User: The target is a DUF222 domain-containing protein from Mycobacteriales: MNDALDAWEPIAIEVLMDTAKKYNGFVTYTELSNAVQTRSGIGHKGLLTNWIGGLLQRVIYHCRDHGIPHLSALCVTADGTVGTGYSNVPLLIGDVESMSPEQLNDHAAQMRLECYRHFGAELPPGGGEPTLTPKAKSAQEWKRAQAKLAEPPKLCPVHFITLPATGVCDECH

The starting design is a 66-residue minibinder: SKTVEELRFAVDMAAEIYGSEFNPPLATEIFEQLYEENKHDPEKMAALRQMERDMIRKAKAREAAQ

Predicted complex (target, then binder):
């Protein structure tokens, strides 16, 4: 396994650097897995879940050691989110130790922008902004909309019934 | 050879990687490979069967919510 990771690591870094050259570019775990195996000629017969986390951890240490933005932010799930393959980055750079999934993905969006700026992507006027992937953005908007609908209703302090939009209880005078 | 804990981590990683695309047929396909790799270890097979039941239940709930 370590011999395969040694061969895959430089290829993963190259793939992710190339990805960073396009504003809002990203790759999935599956795409990165296929690329490193194809380009190295070294395949792994087991599930990619057995080794892809270790590969991304090596990418994290490479970026730390070379003082470059964390390329691991560019590798996302099928839903366009980051997870355990990225979650050590905030800890390593001295940010908050514990993050919700939404916080982690906002952190990764900022890191992707730093990657685009560093690796020479063609940027929009103003230098770009942190952006969630399309799927992750849609999912976050859905969750926020559902949370707003679940807010408790406003109640009359006297009759404990739901107040209408007027704010005037039907049972009060 | 993987421990039960290492198998659980691999299953959890699969669910994370595939996200909302993790449907019951994909879960079955992944677990068939894990069963073949561990078929001679009764403890691991029992753990994998429970993991599969849990993952299929979650995948069906996700499909029903879509």
């Amino acid at each position: 396994m370590n011999d395969a990771l040694d061969a895959w690591e430089p290829i993963a870094i190259e793939v992710l650097m190339d990805t960073a050259k396009k504003y809002n570019g990203f790759v999935t775990y599956t795409e990165l897995s296929n690329a490193v195996q194809t380009r190295s000629g070294i395949g792994h017969k087991g599930l990619l879940t057995n080794w892809i986390g270790g590969l991304l951890q090596r990418v994290i240490y490479h970026c730390r050691d070379h003082g470059i933005p964390h390329l691991s932010a560019l590798c996302v799930t099928a839903d366009g989110t980051v997870g355990t393959g990225y979650s050590n980055v905030p800890l390593l750079i001295g940010d908050v130790e514990s993050m919700s999934p939404e916080q982690l993905n906002d952190h990764a969006a900022q890191m992707r922008l730093e990657c685009y700026r560093h690796f020479g992507a063609e940027l929009p006027p103003g230098g770009g902004e942190p952006t969630l992937t399309p799927k992750a953005k849609s999912a976050q908007e859905w969750k926020r909309a559902q949370a707003k609908l679940a807010e408790p209703p406003k109640l009359c302090p006297v009759h404990f019934i739901t107040l209408p939009a007027t704010g005037v209880c039907d049972e009060c005078h | 050879s993987k421990t039960v804990e290492e198998l659980r981590f691999a299953v959890d990683m699969a669910a994370e990687i595939y996200g909302s695309e993790f449907n019951p047929p994909l879960a079955t396909e992944i677990f068939e490979q894990l069963y073949e790799e561990n078929k001679h270890d009764p403890e691991k097979m029992a753990a994998l069967r429970q993991m599969e039941r849990d993952m299929i239940r979650k995948a069906k709930a996700r499909e029903a919510a879509q």

Where do they meet?

Expert: The binder's first helix lies against target Y29, L48, T49, G83 and T84. The following loop reaches target A78, D79 and K135, and the second helix rests on target L47. However plausible they seem, all structures and binding effects here are computed, not measured.

User: Binder L34, in the second helix, rests on target L47. I'm tempted to drop L to T at position 34 from the panel. Would that mean missing a better binder?

Expert: No, drop it; predicted binding declines from the start. T34 only grazes target L47, probably because threonine is too short and polar to replace a leucine-to-leucine contact.

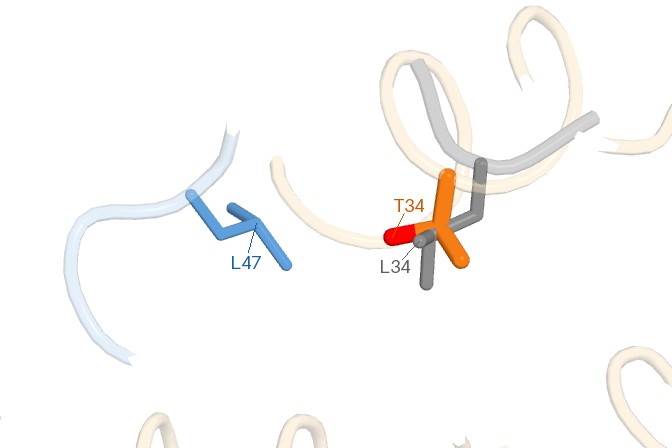
L to T at position 34 beside target L47, with the old side chain gray, the new one orange and target residues blue. Each close-up shows one of several predicted models, with close polar atoms joined by dashes; the description keeps to bonds found in a majority of the models.

User: Binder M13, in the first helix, lies against target T49. What's the binding verdict on M to N at position 13?

Expert: Unfavorable: much weaker predicted binding. The mutant has no reliable placement on the target. A short amide may lack the nonpolar surface this spot needs.

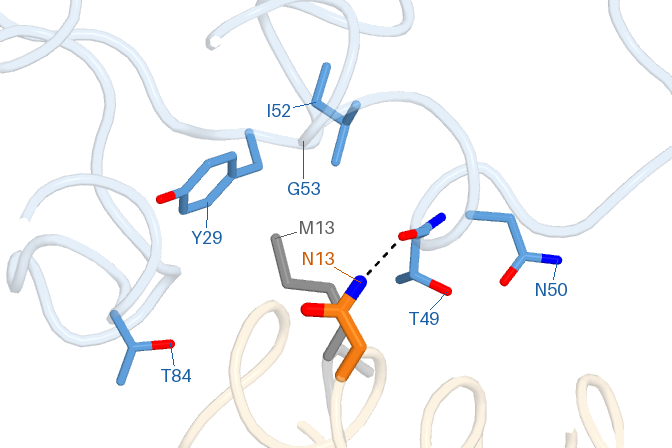
M to N at position 13, with target Y29, T49, I52 and T84.

User: Binder A10 hydrogen-bonds through its backbone to target T49. Along the same helix, E16 lies against target G83 and T84, hydrogen-bonding to T84's backbone and side chain. What are A to F at position 10 and E to R at position 16 together likely to do to binding?

Expert: They are predicted to diminish it greatly, leaving no dependable bound structure. Arginine may be unable to accept glutamate's hydrogen bonds, but the two mutations' effects can't be separated.

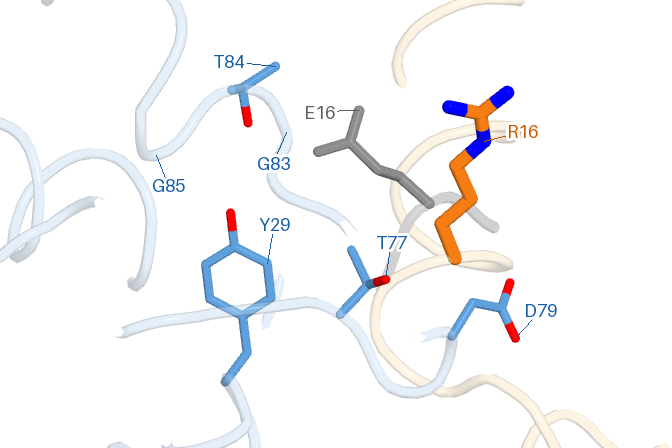
E to R at position 16, with target D79, G83 and T84.

User: Does E to V at position 16, at that same contact with target G83 and T84, leave binding unchanged?

Expert: No, predicted binding goes down sharply, and the mutant's placement is uncertain. Valine's side chain can't hydrogen-bond, which suggests that the polar links to target T84 matter.

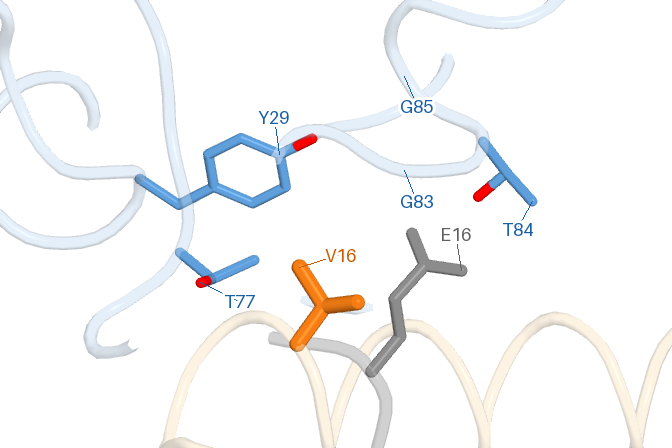
E to V at position 16, with target G83, T84 and G85.

User: Binder K2, in the opening loop, leans on target N50. Describe how the mutant with K to H at position 2 binds compared with the running best.

Expert: It is predicted to bind about as well, so K2 stays. H2 hardly reaches target N50, suggesting that this packing contributes little.

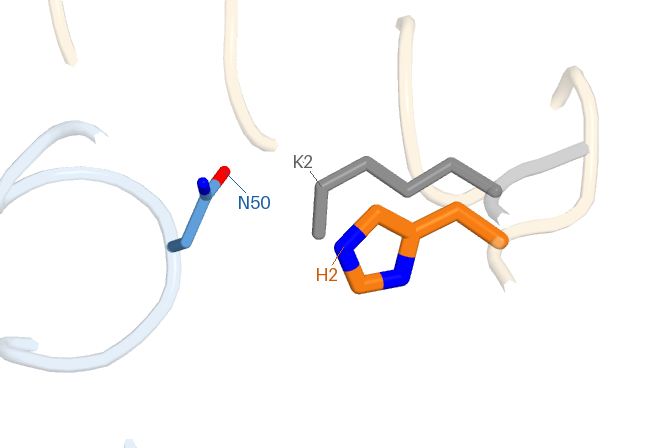
K to H at position 2, with target N50.

User: Binder A10 has that backbone hydrogen bond to target T49. Would I miss a better binder by dropping A to E at position 10?

Expert: No, predicted binding is about the same, and the start remains the running best. E10 settles against target T49, perhaps trading one modest contact for another.

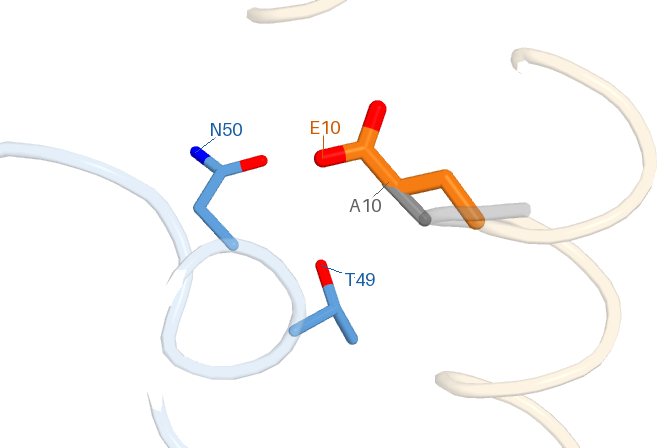
A to E at position 10, with target T49 and N50.

User: Back at binder M13, against target T49, what's the verdict on M to H at position 13?

Expert: Unfavorable: computed binding is far weaker, with no trustworthy bound arrangement. Histidine's polar ring may be costly to bury here.

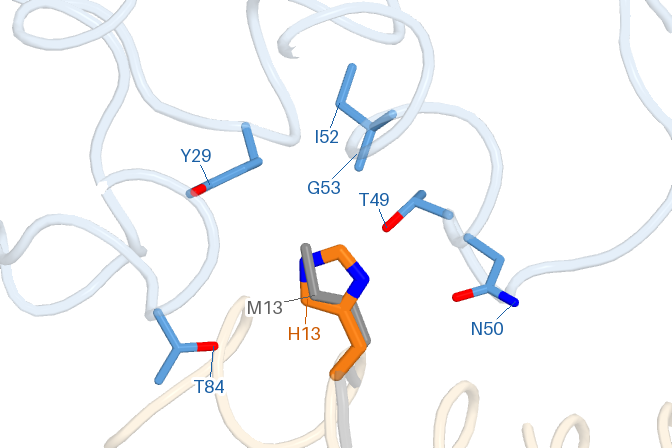
M to H at position 13, with target Y29, T49, I52 and T84.

User: Binder E16 bonds to target T84, while binder loop residue E21 touches target A78 and forms a salt bridge with K135. What are E to S at position 16 and E to R at position 21 likely to do?

Expert: Greatly diminish binding, by prediction. No clear pose emerges. Serine may fall short of target T84, and arginine may repel target K135, but neither mutation is isolated.

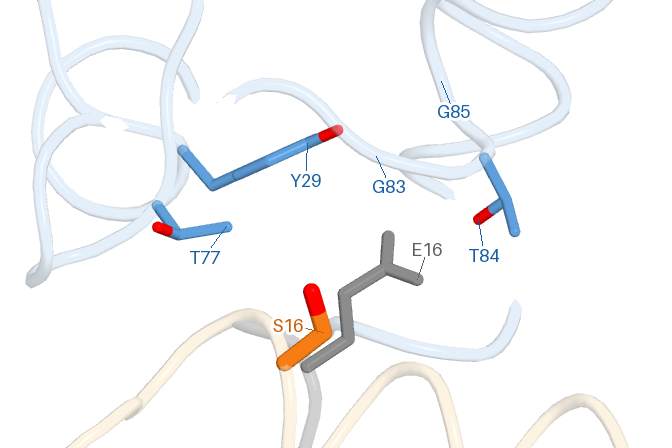
E to S at position 16, with target G83, T84 and G85.

User: Does M to F at position 13, again replacing the methionine against target T49, leave binding unchanged?

Expert: No, predicted binding goes up, and this becomes the running best. F13 nestles against target Y29, T49, I52, G53 and T84, and binder F9 now touches T84 too. A nonpolar ring probably fills this hollow better than methionine, without the polarity of asparagine or histidine.

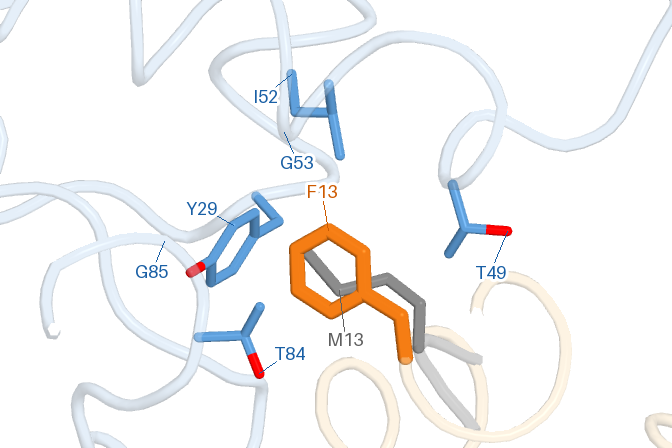
M to F at position 13, with target Y29, T49, I52, G53 and T84.

User: Binder A10 bonds to target T49. In the second helix, binder Q33 touches target G46 and hydrogen-bonds to K45's backbone. Describe binding with A to Q at position 10 plus Q to I at position 33.

Expert: This mutant is predicted to bind more tightly than the running best, so both mutations carry forward. Q10 hydrogen-bonds to target T49 and N50, I33 presses on target L47, and binder K2 gains a hydrogen bond to N50. The polar links, the hydrophobic packing or both could be responsible.

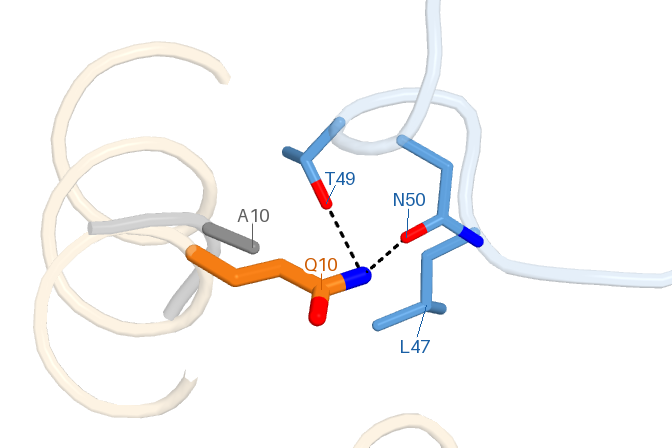
A to Q at position 10, with target L47, T49 and N50.

User: Binder I17, in the first helix, touches target Y29 and shares a backbone-to-backbone hydrogen bond with A78. Would dropping I to W at position 17 mean missing a better binder?

Expert: No, drop it; predicted binding declines steeply, without a credible pose. Tryptophan is probably too bulky for the space beside target Y29.

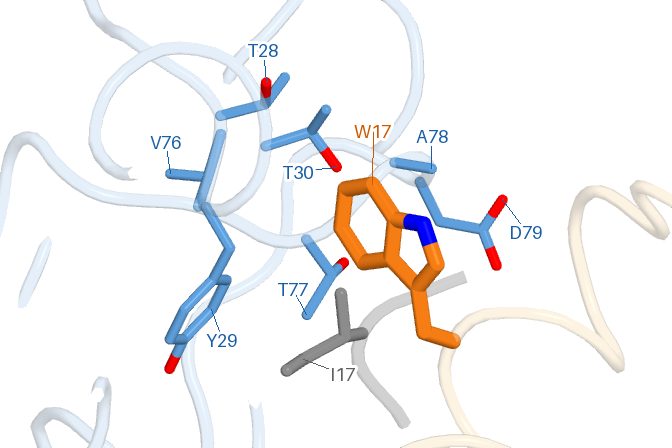
I to W at position 17, laid onto the earlier design's pose, with target Y29, T30 and A78.

User: Binder I17 touches target Y29, and binder loop residue S20 hydrogen-bonds to target D79 through backbone and side chain. What's the verdict on I to E at position 17 with S to G at position 20?

Expert: Unfavorable: much weaker modelled binding, and no reliable placement. Burying a charge could hurt, as could losing serine's hydroxyl and loosening the loop.

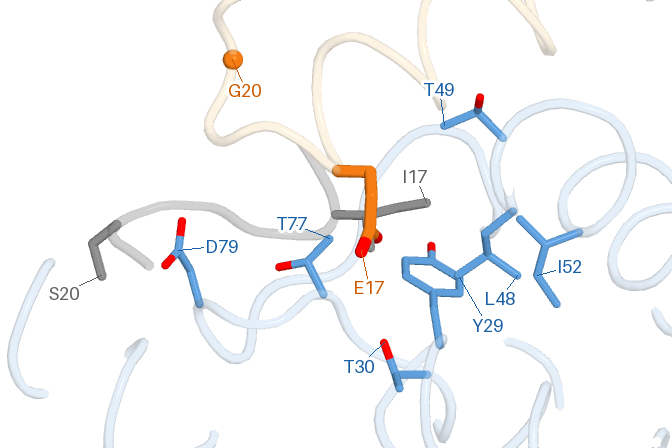
I to E at position 17 and S to G at position 20, with target Y29, L48 and D79.

User: Binder F9, in the first helix, rests on target T84, and binder G19, in the loop, just brushes target D79. What are F to Y at position 9 and G to Y at position 19 likely to do?

Expert: They are expected to diminish binding severely. The bound structure is uncertain, so contacts offer no explanation. The loop may need glycine's flexibility, though the added hydroxyl at position 9 could also matter.

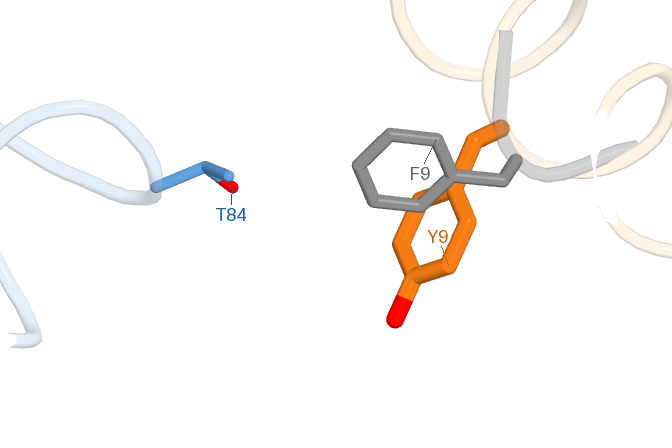
F to Y at position 9, laid onto the earlier design's pose, with target T84.

User: Binder E16 lies against target G83 and bonds to T84. Does E to D at position 16 leave binding unchanged?

Expert: No, predicted binding goes far down. D16 merely skims target T77, and binder F13 loses contact with target T84. Since the charge is preserved, glutamate's extra reach appears to be what counts.

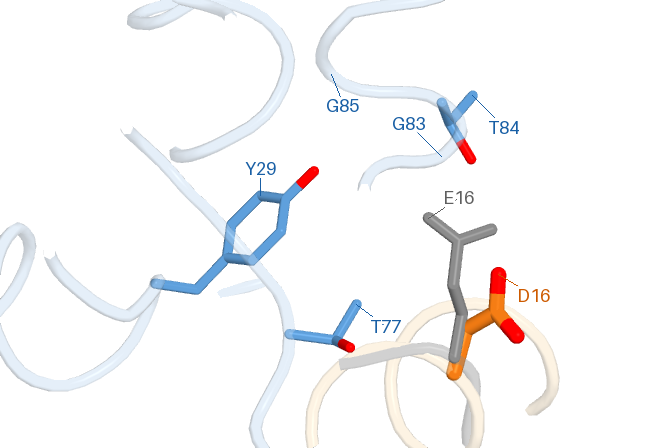
E to D at position 16, with target T77, G83 and T84.

User: Binder S20 hydrogen-bonds to target D79. Describe how the mutant with S to F at position 20 compares with the running best.

Expert: It is predicted to bind much more weakly. F20 finds no lasting target contact, and binder E21 loses target A78 and the K135 salt bridge. Binder I17 and Y18 now touch target L48, and binder F22 touches target D79. The loop seems to shift, gaining packing that doesn't repay the lost polar links.

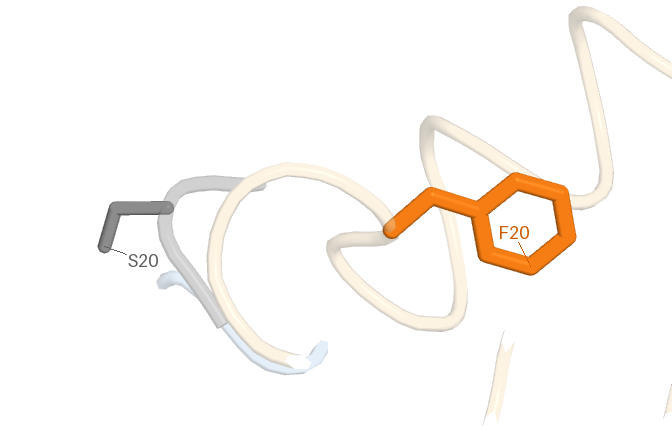
S to F at position 20, with the old binder laid onto the new pose and no target residue close enough to draw.

User: Binder F22, in the same loop, has no consistent contact with the target. If I drop F to L at position 22, do I miss a better binder?

Expert: Yes, keep it; it is predicted to bind better and becomes the running best. L22 has no consistent target contact either, so contacts don't explain the gain. Leucine might help the loop settle into its bound shape.

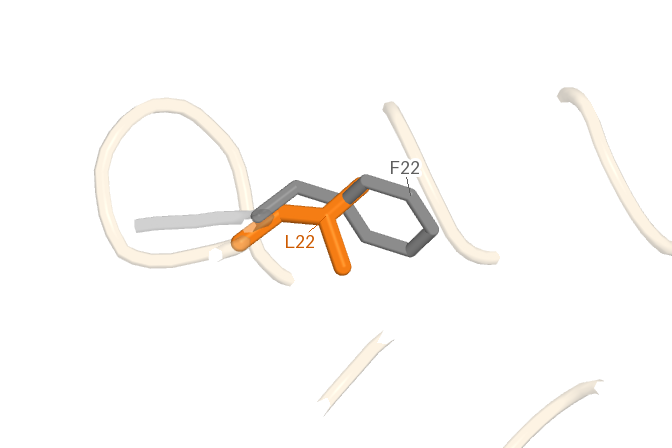
F to L at position 22, with no target residue near enough to show.

User: Binder F13 sits among target Y29, T49, I52, G53 and T84. What's the verdict on F to D at position 13?

Expert: Unfavorable: far weaker predicted binding. D13 touches only target T49. Binder F9 loses its packing against target T84, binder Q10 its hydrogen bond to T49, and binder E16 its bond to T84's side chain. A small charged residue probably leaves the hollow unfilled and unsettles its neighbors.

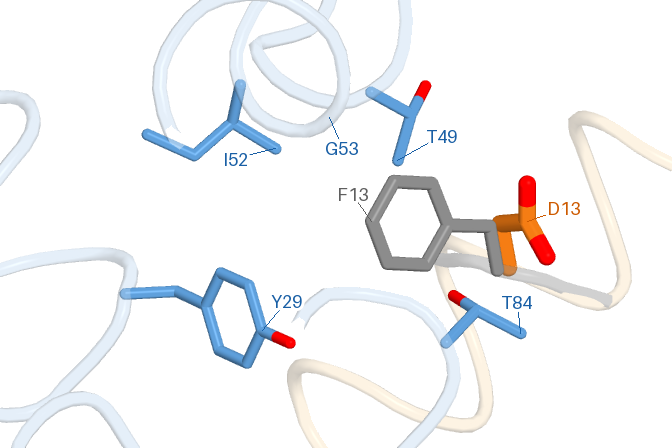
F to D at position 13, with target Y29, T49, I52, G53 and T84.

User: Binder G19 only brushes target D79. What's G to N at position 19 likely to do to binding?

Expert: Diminish it greatly, the prediction says. N19 touches and hydrogen-bonds to target D79, but binder E16 loses packing against target T84. Glycine may allow a turn that larger residues distort, at a cost exceeding the new bond's worth.

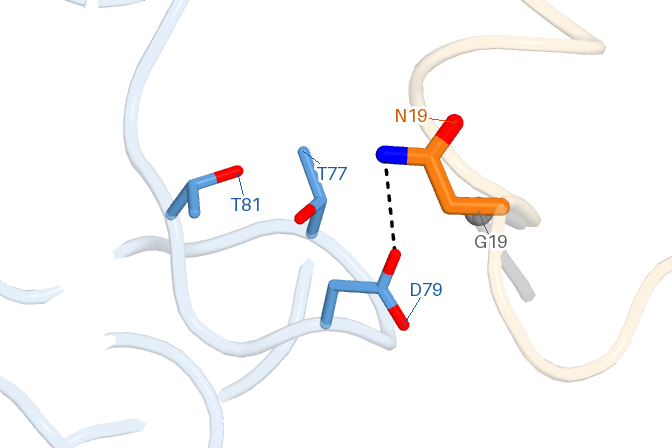
G to N at position 19, with target T77, D79 and T81.

User: Binder I17 meets target Y29 and A78, and binder I30, in the second helix, rests on target L47. Do I to R at position 17 and I to L at position 30 leave binding unchanged?

Expert: No, computed binding goes down sharply, with no dependable pose. A long, charged arginine beside target Y29 seems the likelier cause, but leucine's different branching could contribute.

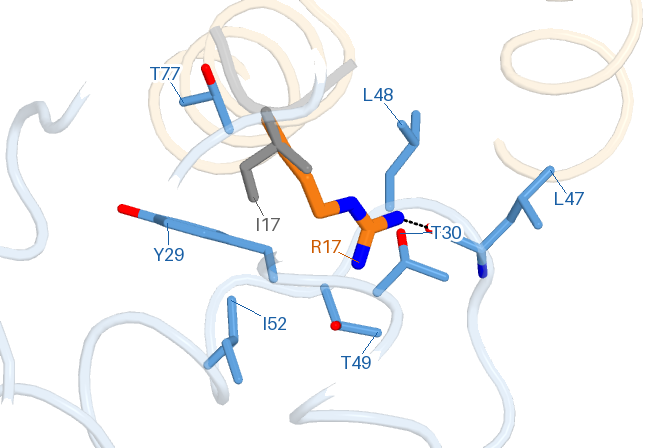
I to R at position 17, with target Y29, L47 and L48.

User: Which design is best overall?

Expert: It combines A to Q at position 10, M to F at position 13, F to L at position 22 and Q to I at position 33. Its predicted binding is far better than the start's, and its interface is modelled with confidence.

Its sequence is: SKTVEELRFQVDFAAEIYGSELNPPLATEIFEILYEENKHDPEKMAALRQMERDMIRKAKAREAAQ

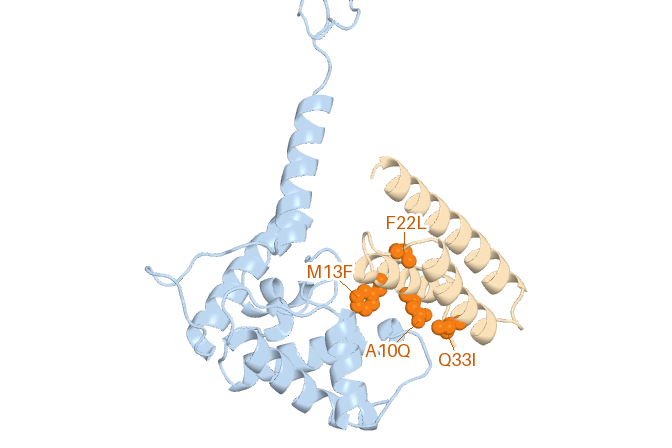
The whole final complex, with the target pale blue, the binder pale orange and side chains that differ from the start as orange spheres.

User: What does this target want from a binder?

Expert: The predictions favor a first helix with a nonpolar ring, F13, among target Y29, T49, I52, G53 and T84, a compact hydrophobic I17 beside Y29, and E16 long enough to hydrogen-bond to T84.

In the binder's loop, they favor glycine at 19, serine at 20 bonding to target D79, and leucine at 22 for reasons unclear. Binder E21 pairs with target K135, though its contribution is never isolated.

Hydrophobic binder residues I30, I33 and L34 cover target L47, while binder Q10 offers an amide to target T49 and N50. Q10 and I33 are supported only as a pair.

The predictions argue against polar or charged residues at 13, shorter ones at 16, great bulk at 17 or 20, replacing glycine at 19, and threonine at 34. Charge at 17 also looks best avoided, although that evidence comes only from double mutants.